# Minibinder mutants against an actinomycete integrase

This site on an integrase from Actinomycetes posed a mixed chemical problem. A binder had to cover hydrophobic and aromatic side chains on loops and strands while accommodating polar backbone groups and nearby helical arginines and histidines.

Target sequence: MLACDFLHVDTVFLTRLYVFFVMEIETRRIHVLGVTANPTGAWTAQQARNLLLDLGERVDQFRFLIKDRDGKFSKVFDEMFTSSGVRIIKTPPRSPRANCYAERFVGTLRRECLDHLLIYGRRHLRRVLAEYEQHYNTHRAHQSRDQRPPLHDPDQPIDLTAVIKRRTTVAGLIHEYRRAA

Starting minibinder, 94 residues: DEDDGIPEEEFLRDLRELRRILRALLARAMRAETLEEAEALRLEMFAAFERLEEKYQKSESRVQRFVIAARPLINRFRQVYREAEERERREARQ

The predicted pose of the binder on its target:
Amino acid sequence: MLACDFLHVDTVFLTRLYVFFVMEIETRRIHVLGVTANPTGAWTAQQARNLLLDLGERVDQFRFLIKDRDGKFSKVFDEMFTSSGVRIIKTPPRSPRANCYAERFVGTLRRECLDHLLIYGRRHLRRVLAEYEQHYNTHRAHQSRDQRPPLHDPDQPIDLTAVIKRRTTVAGLIHEYRRAA
Amino acid sequence: DEDDGIPEEEFLRDLRELRRILRALLARAMRAETLEEAEALRLEMFAAFERLEEKYQKSESRVQRFVIAARPLINRFRQVYREAEERERREARQ
């Protein structure tokens, strides 16, 4: 089952950017599909097309896509998923936690990354999100294989020193934010 | 001599020009009488920065130097803009 949602980030110039993402609910794997100041129906449909191409044969693992009734989702968007065998659920009658997983991811992303950064533009936000997406998916995948309780606590902050060692871009941006404040 | 192939002197001229533009826009924003006027100035500041981000998109270090150099002006503008928002909210309640 897939869930999709938008989150927004305001730049240092107070311009609102929208981030479109999709979650694989079973594994909690995240796909950050795009960043735009203007999330039109056509733009959103293109992100869906790109995701379906990237999934390839894995598309058959997913029977449903859960989404909000937001106007950013066009009929074309829905048709791309249904033509690939994925049914659209706007209000899931038996999955009351689908929004909770997406909301938890957004909360985790803000606490661990975005709240520590000044985002100055769309390209900057894409770089930051690409680094975080890889970190999030790698960290969660390793923790979920243990026989013990999950180690992926969304309330645990990212070690900024470890982030600097692994990804100089993210660590450099966090350092700049702190010095400017 | 960076990854973008742009000479350092050209970069320094662009940096000085960005600061000049942002300083002029901030001065106008401090005199803005309406939120709509402040909003127009916000869009001009964003556009000025976005043009340079696009020009220097292959050099992360140069884009960061633009941000660092512009930070005091950006922070002052954010304060002025939020004060304009608060004034408009207060007037709307009356």

All structures and changes in binding came from computational prediction, and none was measured in the lab. Each mutant was compared with its parent, the best design up to that point. Mutated residues always belong to the binder.

1. Met45Tyr replaced a helix 2 methionine that lay against target Phe13. Predicted affinity was compromised, and the parent was kept. The mutant could not be placed reliably on the target, so its contacts were unknown. A rigid, bulky ring may have fitted beside Phe13 less easily than flexible methionine.

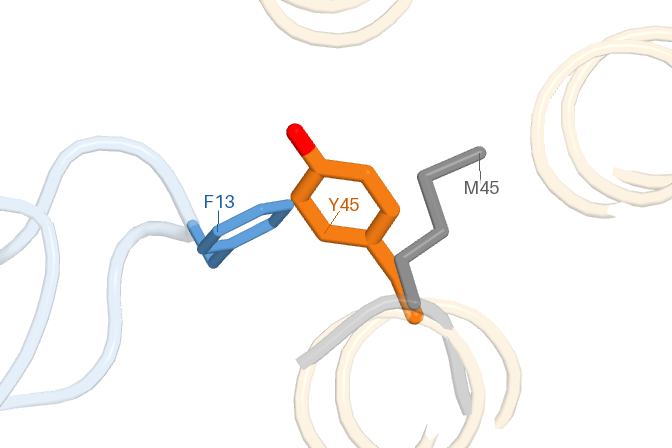
Met45Tyr laid onto the parent's pose near target Phe13, with the old side chain gray, the new one orange and target residues blue. Throughout, dashed lines are the polar contacts of just the one model drawn; some don't hold up in repeat predictions, and the text doesn't count them.

2. Arg82Trp changed a helix 3 arginine that only grazed target Leu14. The prediction made it neutral for binding, and it was not carried forward. Tryptophan rested more fully against Leu14, but extra hydrophobic contact at this position apparently added little.

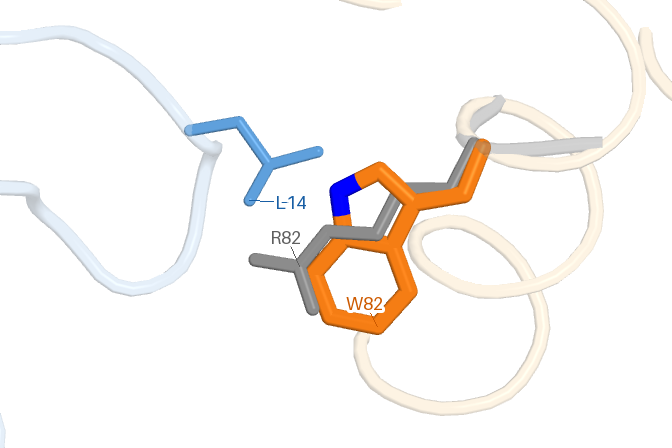
Arg82Trp beside target Leu14, with the parent laid onto the mutant's pose.

3. Gln57Asp put a negative charge on a loop residue that had just brushed target Arg123. Applied to the parent, it was computed to be binding-neutral, so Gln57 stayed. The pose shifted, and Asp57 formed a backbone hydrogen bond with Arg123. No salt bridge appeared, which may be why the charge brought no clear benefit.

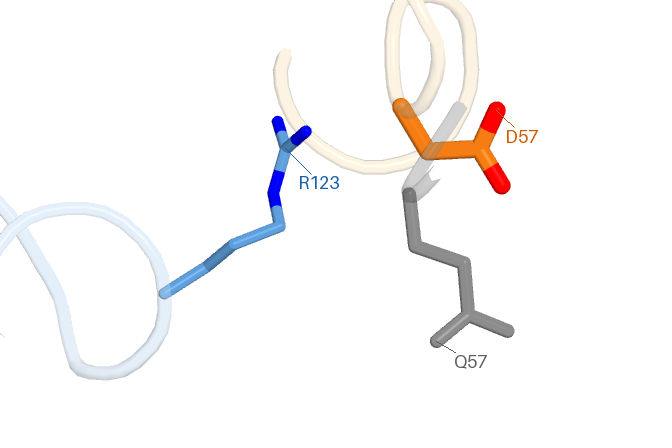
Gln57Asp and target Arg123.

4. Arg42Ile removed a helix 2 arginine that touched target Phe13 and Leu14 and hydrogen-bonded to Thr15 and the Phe13 backbone. The prediction classed the mutation as affinity-reducing, and it was dropped. No dependable pose emerged. Isoleucine's side chain cannot form hydrogen bonds, so the loss of those polar links was a likely cause.

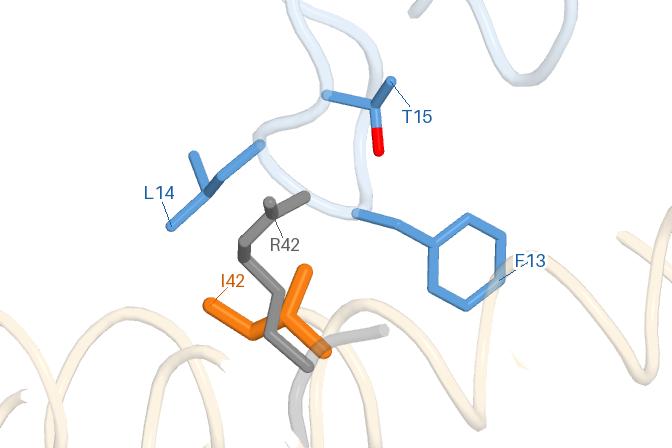
Arg42Ile laid onto the parent's pose, with target Phe13, Leu14 and Thr15.

5. Arg71Leu exchanged a helix 3 arginine that leaned on target Leu118. The modelled interaction benefited greatly, and this mutant became the parent. Leu71 also touched Leu118, but the pose shifted: binder Gln64 reached target Tyr120, Glu53 left it, and Arg42 stopped packing against target Phe13. Leucine probably suited its hydrophobic neighbor because it offered contact without the cost of burying a charge, though the repositioning may have contributed too.

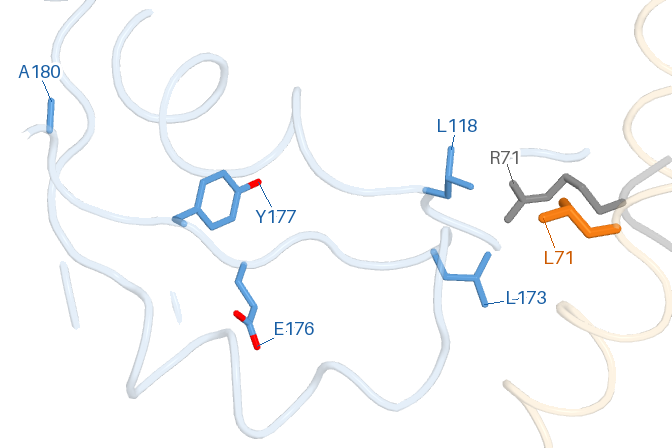
Arg71Leu among target Leu118, Leu173, Glu176, Tyr177 and Ala180.

6. Arg78Trp altered a helix 3 arginine that lay across target Val12 and Leu14. It came out a loser for predicted binding, and Arg78 was retained. Tryptophan touched Leu14 and hydrogen-bonded to the Val12 backbone, but packing against Val12 was lost, as was the hydrogen bond from binder Arg42 to target Thr15. The large ring may have disturbed the fit along this stretch.

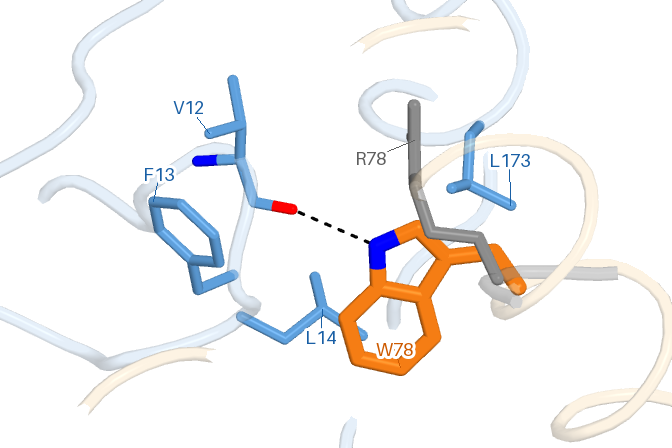
Arg78Trp with target Val12, Phe13, Leu14 and Leu173, the parent laid onto the mutant's pose.

7. Glu53Asp shortened a helix 2 glutamate that now sat against target Arg123. The mutant was expected to bind about as strongly as the parent, which was kept. Asp53 added a salt bridge to Arg123 and binder Gln57 gained contact with it, but binder Glu54 lost its own bridge to that arginine. One charge pair seemed simply to have replaced another.

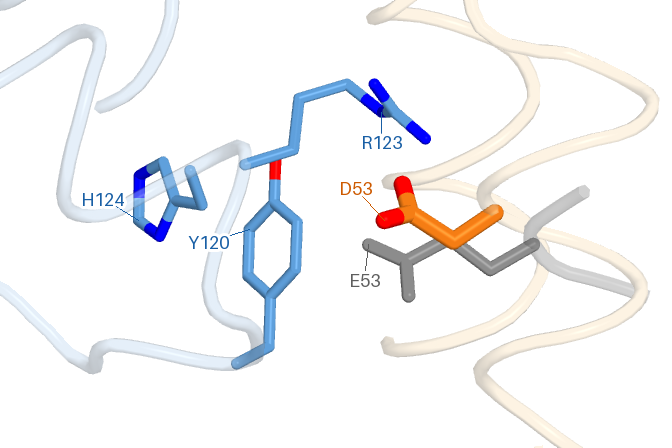
Glu53Asp near target Tyr120, Arg123 and His124.

8. Tyr81Asn put a small amide in place of a helix 3 aromatic ring resting on target Leu14. Computed affinity was compromised, so Tyr81 remained. Asparagine still reached Leu14, but binder Arg42 lost its hydrogen bond to target Thr15. The broader tyrosine probably covered the leucine better and helped steady neighboring contacts.

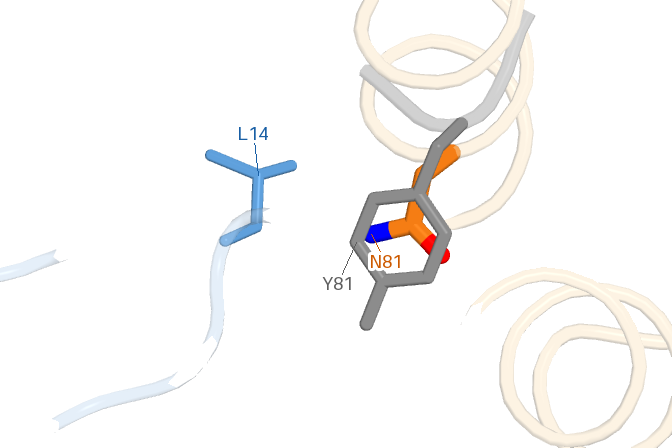
Tyr81Asn and target Leu14.

9. Glu53Met swapped the glutamate beside target Arg123 for an uncharged, flexible side chain. The prediction made it a winner for binding, and it joined Leu71 in the parent. In a shifted pose, Met53 lay against target Tyr120. Binder Phe46 gained contact with target Tyr120 and Gly121, and Arg42 with Phe13, while binder Glu60 left target Arg127 and Gln64 left Tyr120. Since aspartate had changed little, hydrophobic contact with the tyrosine seemed more useful here than charge pairing.

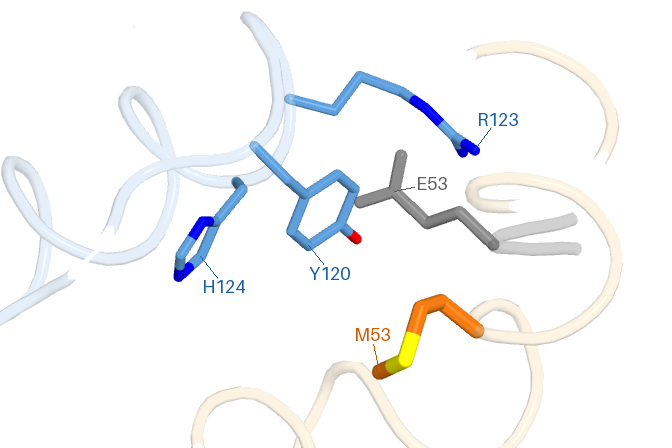
Glu53Met near target Tyr120, Arg123 and His124.

10. Gln64Met replaced a helix 3 glutamine that touched target Leu117 and hydrogen-bonded to the Leu118 backbone. Applied to the parent, it was predicted to disfavor binding strongly and was discarded. The complex was too uncertain to assign contacts. Methionine is similar in length but lacks the amide, which suggested that the hydrogen bond mattered.

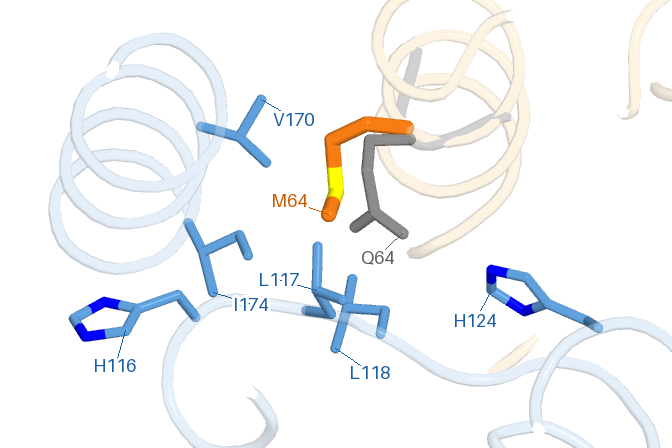
Gln64Met laid onto the parent's pose, with target residues including Leu117, Leu118 and His124.

11. Val63Tyr enlarged a helix 3 valine that nestled against target Tyr120 and His124. Its computed classification was sharply affinity-reducing, and Val63 stayed. Tyrosine kept both contacts, hydrogen-bonded to Tyr120 and reached target Arg127, but binder Met53 lost its contact with Tyr120. Crowding may have been responsible, although the contacts did not fully explain so large a drop.

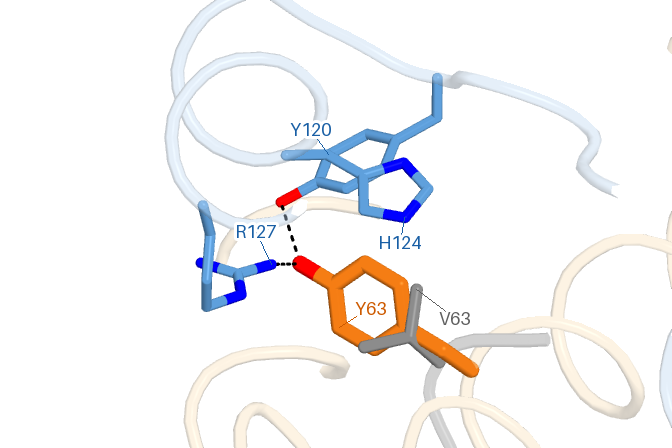
Val63Tyr with target Tyr120, His124 and Arg127.

12. Glu60Lys reversed the charge of a helix 3 glutamate that touched target Leu117, His124 and Val163 and hydrogen-bonded to the histidine. The predicted interaction suffered badly, so the parent stood. Lysine gave up those contacts for a salt bridge with target Glu131, while binder Leu71 regained contact with target Leu118. Losing the His124 bond and bringing a positive charge close to target Arg166 probably outweighed both gains.

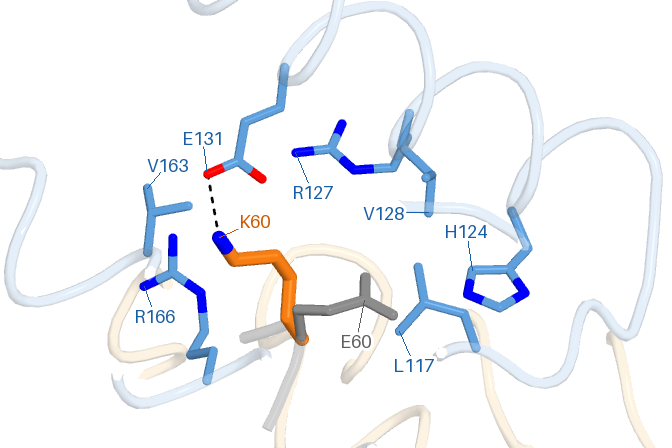
Glu60Lys among target residues including His124, Arg127, Glu131 and Arg166.

13. Gln64Val put a short, branched side chain where glutamine met target Leu117 and the Leu118 backbone. In this mutant, modelled binding was far weaker than in the parent, and Gln64 was kept. No trustworthy pose was obtained. Two differently shaped nonpolar residues had now fared poorly here, strengthening the inference that the amide's hydrogen bond was needed.

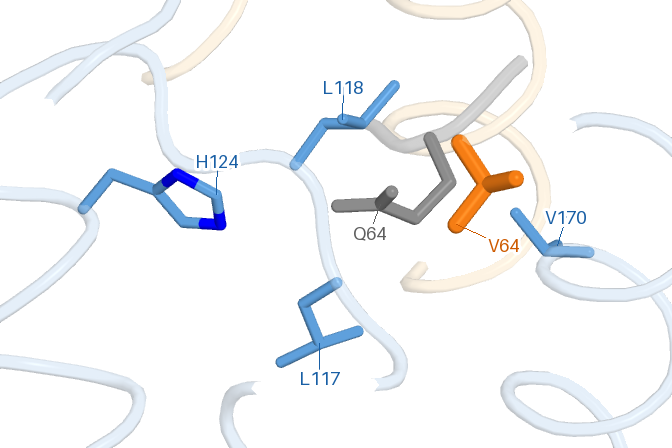
Gln64Val laid onto the parent's pose, with target Leu117, Leu118, His124 and Val170.

14. Arg78Trp was made again, now in the Met53 parent, where the arginine touched only target Leu14. It was a heavy loser for predicted binding and was set aside. This time the mutant had no reliable placement, leaving the larger penalty unexplained. The results in both parents suggested that this position favored slender, flexible arginine over a rigid indole.

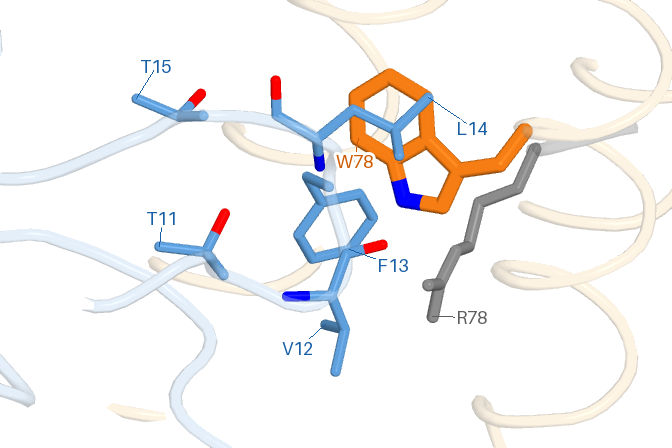
Arg78Trp laid onto the parent's pose, beside target Thr11 through Thr15.

15. Phe46Ile trimmed a helix 2 residue that spanned target Phe13, Tyr120 and Gly121. Predicted affinity improved, and the mutation was carried forward. Ile46 touched only Phe13, and the pose shifted. Binder Leu71 met target Leu118, Arg78 hydrogen-bonded to the target's Val12 backbone, and Arg82 reached target Leu14, while Val67 left target Tyr120. The smaller side chain may have let helix 3 settle more favorably.

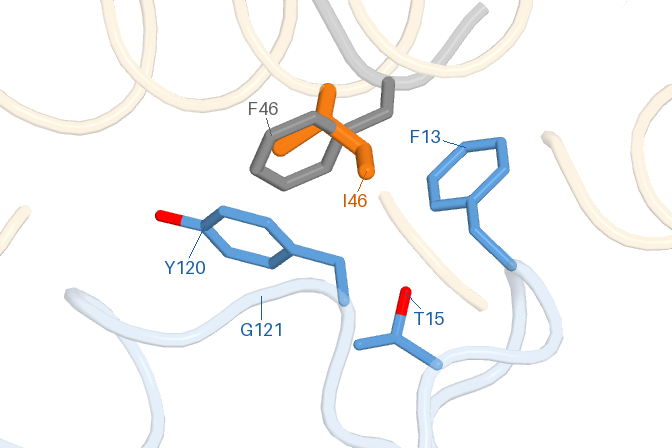
Phe46Ile with target Phe13, Thr15, Tyr120 and Gly121.

The best design was Phe46Ile/Glu53Met/Arg71Leu. It had a confidently modelled interface and was predicted to bind far better than the starting minibinder.

Final sequence: DEDDGIPEEEFLRDLRELRRILRALLARAMRAETLEEAEALRLEMIAAFERLMEKYQKSESRVQRFVIAALPLINRFRQVYREAEERERREARQ

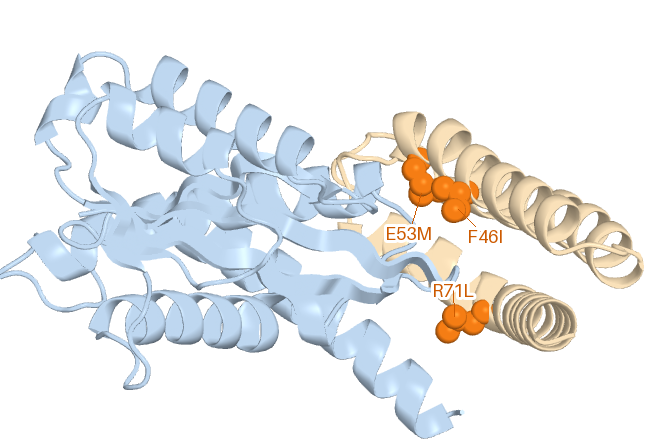
The whole final complex, with the target pale blue, the binder pale orange and the side chains that differ from the start as orange spheres.

Overall, the predictions favored medium-sized nonpolar side chains against the target's hydrophobic loop residues: binder Ile46 and Met45 on Phe13, Met53 on Tyr120, and Leu71 on Leu118. They also preferred compact Val63 beside target Tyr120 and His124, and aromatic Tyr81 over target Leu14. Binder Phe49, Val67 and Ile74 added to this surface but were never varied.

Around that packing, the predictions favored keeping specific hydrogen-bonding residues on the binder: Arg42 for target Thr15 and the Phe13 backbone, Gln64 for the Leu118 backbone, Glu60 for His124, and Arg78 for the Val12 backbone. They argued against nonpolar replacements at binder positions 42 and 64, a positive charge at 60, a small polar residue at 81, and large aromatic rings at 45, 63 and 78. Added contacts alone were a poor guide, since aspartates facing target Arg123 and a tryptophan at binder position 82 left predicted binding about the same.